The starting design was an antibody Fv that sat against the helices and neighboring loops of a stress-response A/B barrel domain-containing protein from Actinomycetes. Every structure and binding outcome described here was computed rather than measured.

Starting design: VH: QVQLVQSGAEVKKPGSSVKVSCKASGGNFNLYAINWVRQAPGQGLEWMGGIKPYNGKTNYAQKFQGRVTITADKSTSTAYMELSSLRSEDTAVYYCARELHPLYYGYGDLAVWGQGTTVTVSS VL: QSVLTQPPSASGTPGQRVTISCSGSSSNDDLIGFNWYQQLPGTAPKLLIYDDRKRPSGVPDRFSGSKSGTSASLAISGLQSEDEADYYCAAEDKKTDTVVFGGGIKLTVL

Target: MITHMLVFRFRDDLPPGAAESVLAELETFPSRYPAMRNWRSGVNVSTRDTSMTHGFVVEFPTEQDLLDYLHSDSHERFVRERWRPVIERQAIVSLPTAGDAQPIERGHR

Binder residues carry H: for the heavy chain or L: for the light, and target residues have no prefix. Numbering runs sequentially along each chain, without an antibody scheme.

In CDR-H2, H:Lys52 formed a salt bridge with Glu76, H:Lys57 paired with Asp73 and Glu76, and H:Tyr54 lay against Leu67 and His71. From CDR-H3, H:Tyr105 reached Arg84, Gln90 and Ile92. Acidic light-chain residues met Arg11, Arg80 and Arg84. This Fv was the initial working design, the reference for each mutant until a better one replaced it.

The mutant combining H:Tyr105 to Trp with L:Asp52 to Arg was predicted to bind about as well as the working design. The tryptophan gave up the tyrosine's packing and only grazed Glu76. In CDR-L2, a salt bridge to Arg11 became a packing contact between like charges. These apparent losses did not explain the even result, and neither mutation was kept.

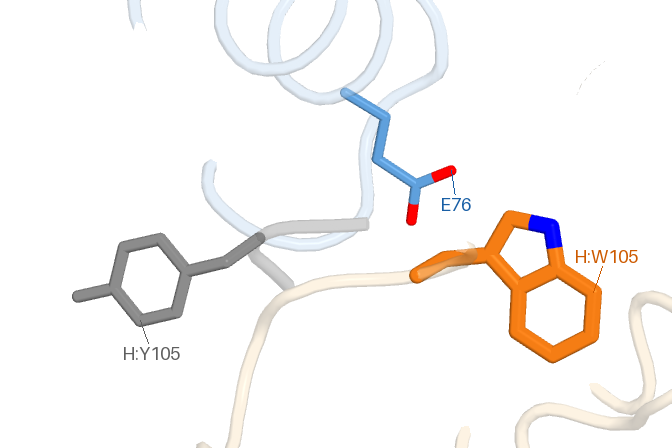
H:Tyr105 to Trp near Glu76, with the earlier binder laid onto the new pose, the old side chain in gray, the new in orange and the target in blue. Each close-up shows one of several predicted models, with close polar atoms joined by dashes; only those that persist from model to model count as bonds in the text.

With L:Arg53 to Trp and L:Lys54 to Arg installed in CDR-L2, the Fv was modelled as a roughly equivalent binder. The tryptophan traded salt bridges with Asp12 and Glu88 for packing against Glu88, while the new arginine preserved the lysine's hydrogen bonds to the backbone of Ile87 and Glu88. The working design stayed as it was.

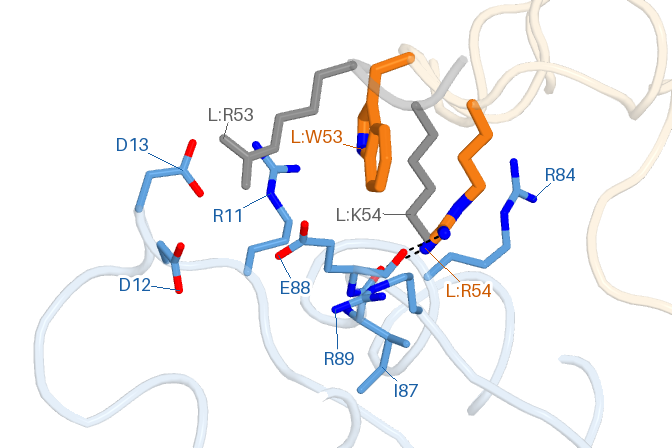
L:Arg53 to Trp and L:Lys54 to Arg, with Arg11, Asp12, Ile87 and Glu88.

The prediction for H:Asn55 to His was that it strengthened binding. This CDR-H2 asparagine had only brushed His71, whereas the histidine rested against it and hydrogen-bonded to its backbone. A larger side chain that could still donate a hydrogen bond probably suited this exposed stretch of helix. The mutation entered the working design.

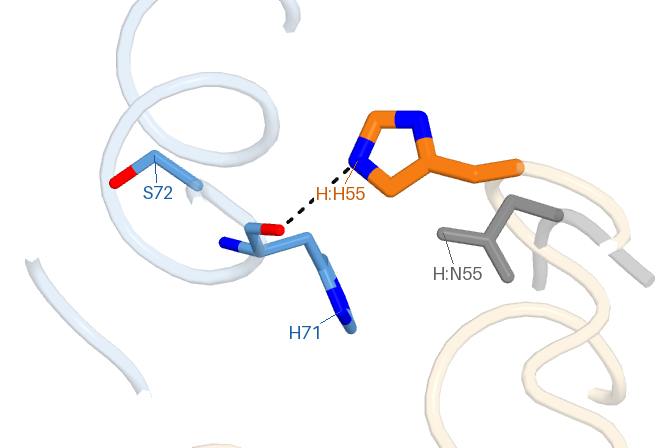
H:Asn55 to His beside His71 and Ser72.

When H:Tyr107 to His was made in CDR-H3, the Fv was expected to bind worse. A hydrogen bond to Gln90 gave way to hydrogen bonding and packing with Arg84. However, H:Gly106 lost its backbone hydrogen bond to Arg84, and L:Lys94 let go of Arg80. Those losses may have outweighed the gains, and the tyrosine stayed.

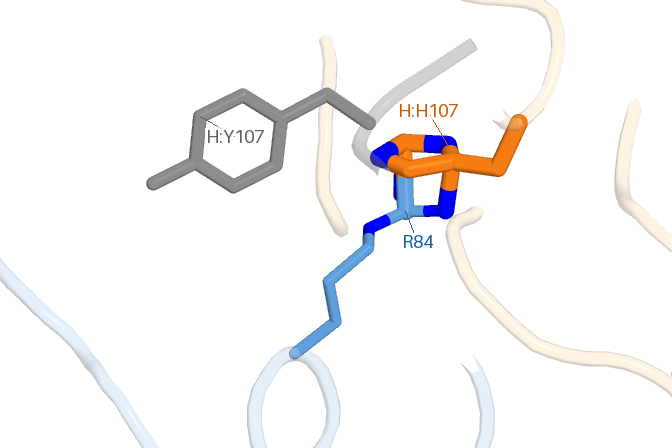
H:Tyr107 to His near Arg84, with the earlier binder laid onto the new pose.

The H:Tyr54 to Asn mutant was a weaker predicted binder than the working design. The tyrosine had hydrogen-bonded to Gln64 and Asp68 while lying against Leu67 and His71. Asparagine reached only His71, and the pose shifted. It was probably too short to span successive helical turns as the aromatic side chain had, and it was not kept.

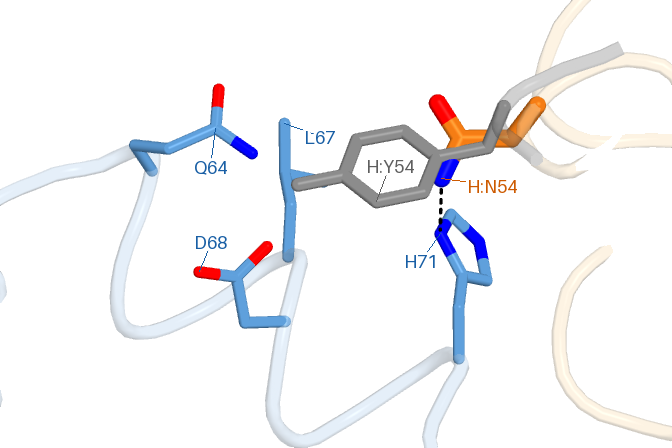
H:Tyr54 to Asn, with Gln64, Leu67, Asp68 and His71.

With L:Arg53 to Trp installed alone, the Fv was computed to be an inferior binder. The indole settled against Arg11, removing a close approach of positive charges, but the salt bridge to Glu88 disappeared and the Fv moved. That bridge may have mattered, although its loss had been tolerated in the starting design alongside L:Lys54 to Arg. L:Arg53 remained.

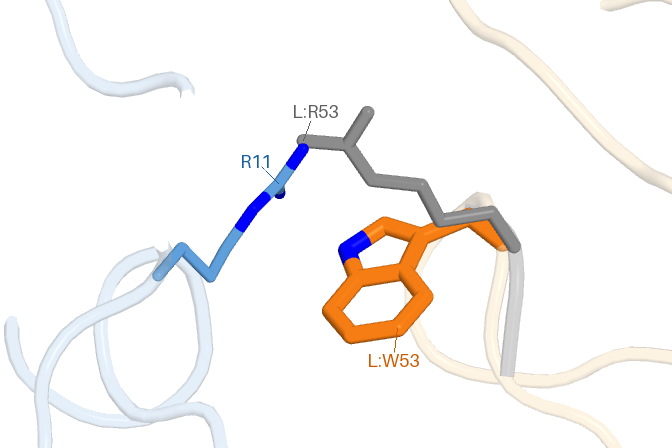
L:Arg53 to Trp near Arg11, with the earlier binder laid onto the new pose.

L:Asp52 to Thr was predicted to weaken binding. The aspartate had paired with Arg11, whereas threonine made no lasting contact. The pose shifted, and L:Lys94 and L:Asp97 lost packing against Arg80. Since arginine had been tolerated here in a double mutant, staying in touch with Arg11 may have counted for more than charge alone. The aspartate was retained.

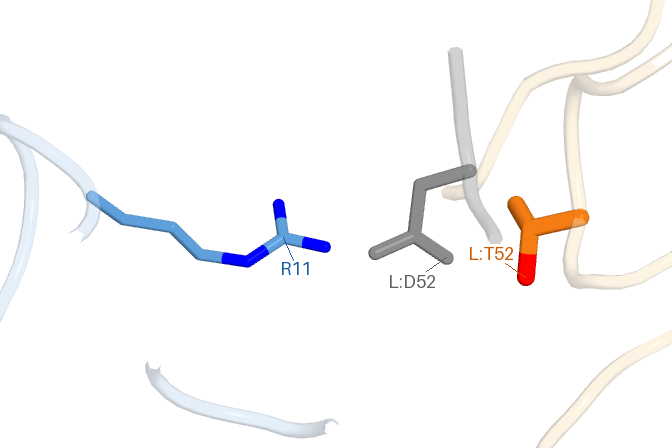
L:Asp52 to Thr, shown with Arg11.

When H:Tyr105 to Glu and L:Lys54 to Asp were made together, the Fv was expected to bind far worse. The tyrosine had rested on Ile92, and the lysine had hydrogen-bonded to the backbone of Glu88. The mutant could not be placed reliably on the target, so there were no new contacts to interpret. Neither mutation could be blamed individually, and both were dropped.

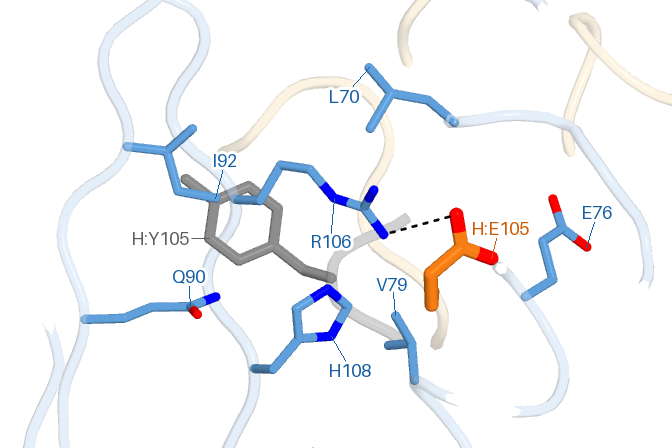
H:Tyr105 to Glu, with Leu70, Glu76, Val79, Gln90 and Ile92.

The H:Leu103 to Glu mutant was modelled as a stronger binder than the working design. This CDR-H3 leucine had only skimmed His71 and Glu76, while the glutamate lay against Ile92 in a shifted pose. H:Tyr104 now met Arg84, and H:Tyr105 met His75 and Glu76, although H:Tyr54 lost its hydrogen bond to Asp68 and H:His55 its bond to the His71 backbone. The glutamate formed no salt bridge, so the benefit probably came from reseating the loop. It was carried forward.

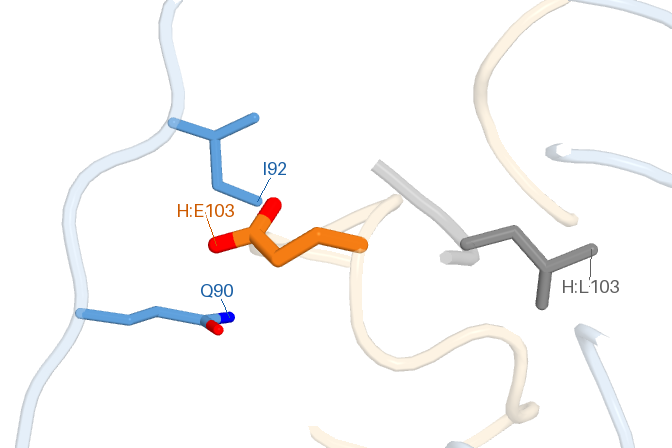
H:Leu103 to Glu near Gln90 and Ile92, with the earlier binder laid onto the new pose.

With L:Arg53 to Trp installed in this updated design, the prediction was for an inferior binder. Salt bridges to Asp12 and Glu88 were replaced by packing against Arg11, and neighboring L:Asp52 and L:Lys54 lost their bonds to Arg11 and Glu88, respectively. On its own, the bulky ring again seemed a poor match for this charged patch, and it was set aside.

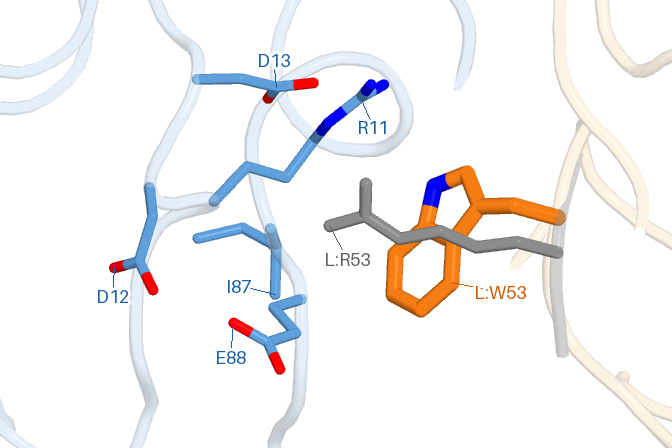
L:Arg53 to Trp, with Arg11, Asp12, Asp13, Ile87 and Glu88.

H:Tyr107 to Trp left predicted binding about unchanged. By now the tyrosine had no persistent target contact, and tryptophan only grazed Arg84. As the pose shifted, H:Glu103 gained a hydrogen bond to His71 while H:His55 lost one to Glu76. Such exchanges may have cancelled out, and the working design kept its tyrosine.

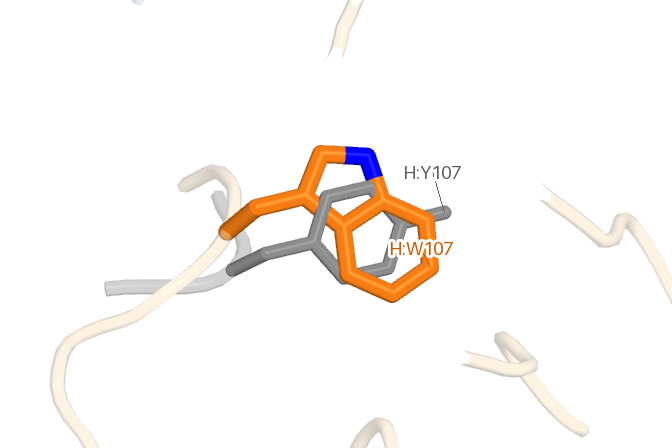
H:Tyr107 to Trp, with no target residue close enough to be drawn.

When H:Leu31 to Tyr was made in CDR-H1, the Fv was expected to bind about equally well. Leucine had made no stable contact, whereas the longer tyrosine reached Leu67 and His108. The contacts did not reveal why this extra packing brought no advantage, and the mutation was not adopted.

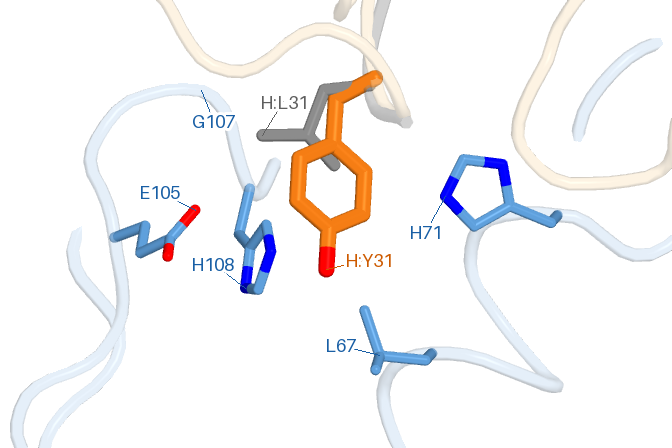
H:Leu31 to Tyr, with Leu67, His71 and His108.

The mutant pairing H:Asp109 to Arg with L:Asp29 to Asn was a stronger computed binder than the working design. Neither aspartate, in CDR-H3 and CDR-L1 respectively, had held a steady contact. The asparagine made none either, and the arginine sat near Arg84, an ordinarily unfavorable meeting of like charges. The gain may have been indirect, since the pose shifted, H:Lys57 paired with Glu76, and H:Glu103 hydrogen-bonded to His71 and lay against it. Both mutations were kept, with their contributions unresolved.

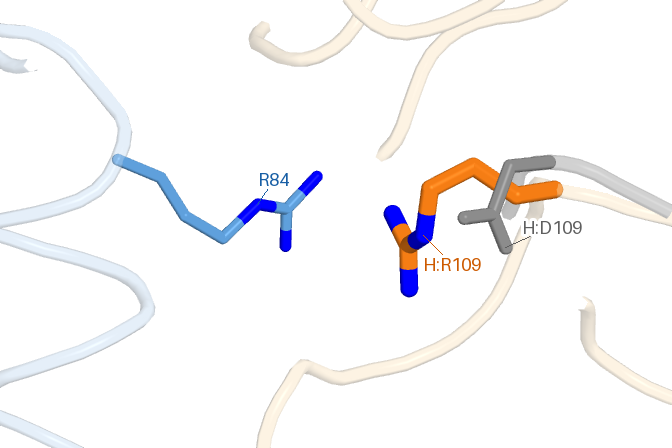
H:Asp109 to Arg beside Arg84.

With H:Tyr105 to Val installed, the Fv was modelled as an inferior binder. Valine preserved packing against Val79 and added Glu76, but the residue's backbone hydrogen bond to Arg84 was lost. CDR-H2 also loosened, as H:Lys52 and H:Lys57 released Glu76 and H:Tyr54 lost its bond to Gln64. These polar losses plausibly explained the result, and valine was not carried forward.

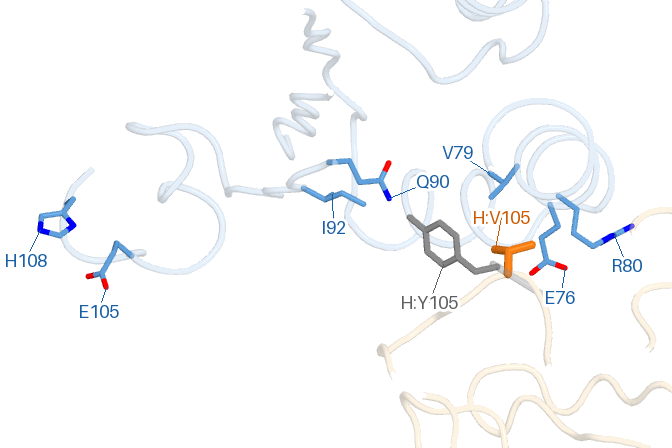
H:Tyr105 to Val, with Glu76, Val79, Arg80 and Ile92.

The prediction for L:Ile32 to Asp was that it greatly weakened binding. This CDR-L1 isoleucine had rested against Arg80. The aspartate instead formed a salt bridge with Arg84, while L:Asp51 lost its own bridge to that residue and some heavy-chain bonds to Glu76 and His71 broke. The mutant seemed to sacrifice nonpolar packing merely to compete for an arginine that already had a partner. Isoleucine stayed.

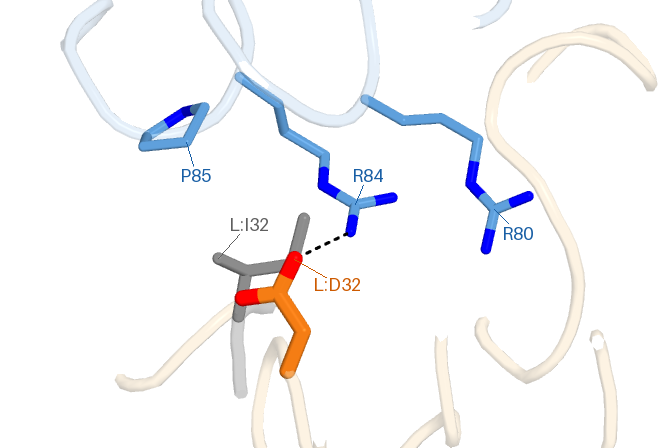
L:Ile32 to Asp, with Arg80, Arg84 and Pro85.

When H:Tyr105 to Thr was made, the Fv was predicted to bind better. Threonine gave up the packing against Val79 but preserved the backbone hydrogen bond to Arg84, and elsewhere only the contact of L:Lys94 with Glu81 was lost. Threonine is close to valine in shape, so its hydroxyl may have suited these polar surroundings better than a methyl group. The contacts did not explain its advantage over tyrosine. The mutation was kept.

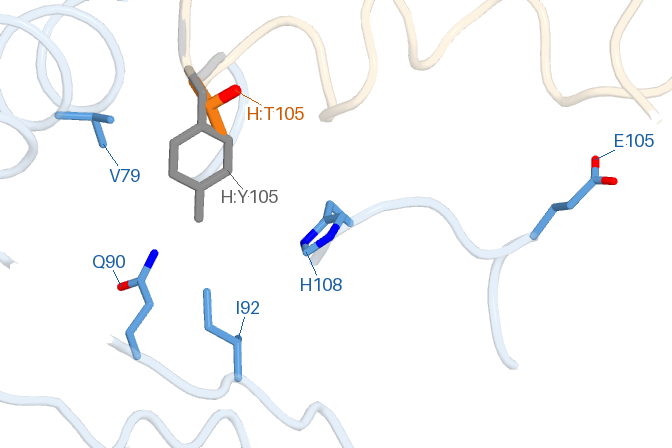
H:Tyr105 to Thr, with Val79, Gln90, Ile92 and His108.

The best design overall thus carried H:Asn55 to His, H:Leu103 to Glu, H:Tyr105 to Thr, H:Asp109 to Arg and L:Asp29 to Asn. It was predicted to bind far better than the starting design, with a confidently modelled interface.

Best design: VH: QVQLVQSGAEVKKPGSSVKVSCKASGGNFNLYAINWVRQAPGQGLEWMGGIKPYHGKTNYAQKFQGRVTITADKSTSTAYMELSSLRSEDTAVYYCARELHPEYTGYGRLAVWGQGTTVTVSS VL: QSVLTQPPSASGTPGQRVTISCSGSSSNNDLIGFNWYQQLPGTAPKLLIYDDRKRPSGVPDRFSGSKSGTSASLAISGLQSEDEADYYCAAEDKKTDTVVFGGGIKLTVL

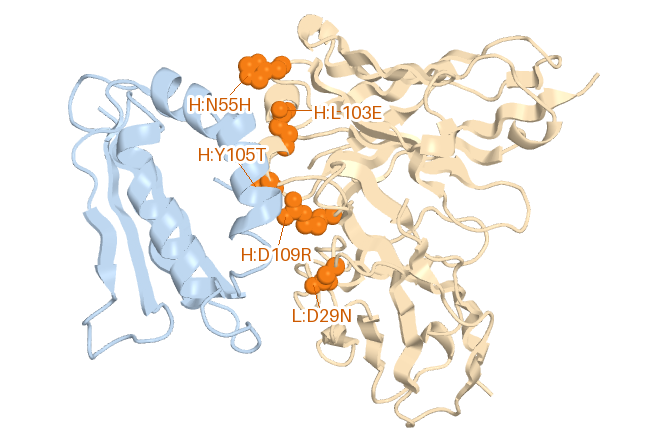
The whole final complex, with the target in pale blue, the binder in pale orange and the side chains that differ from the start as orange spheres.

Taken together, the predictions favored a binder that matched each charged patch of the target. H:Lys52 and H:Lys57 supplied positive charge at Asp73 and Glu76, as L:Arg53 did at Glu88. Acidic side chains served the arginines, with L:Asp52 at Arg11, L:Asp51 and L:Glu92 at Arg84, and L:Asp97 at Arg80. Packing came from a long aromatic residue at H:54, H:Tyr104 against Leu70, His71 and Glu76, and nonpolar L:Ile32 against Arg80 and Arg84. The predictions also preferred histidine at H:55, glutamate at H:103, threonine at H:105 with its backbone bond intact, and H:Arg109 together with L:Asn29.

They disfavored asparagine at H:54, valine at H:105, histidine at H:107, threonine at L:52 and tryptophan alone at L:53. The largest predicted penalties came from acids at L:32, or at H:105 and L:54 together, even though this face of the target was rich in arginine. A new contact was a poor guide by itself, and had to be weighed against what the rest of the interface lost.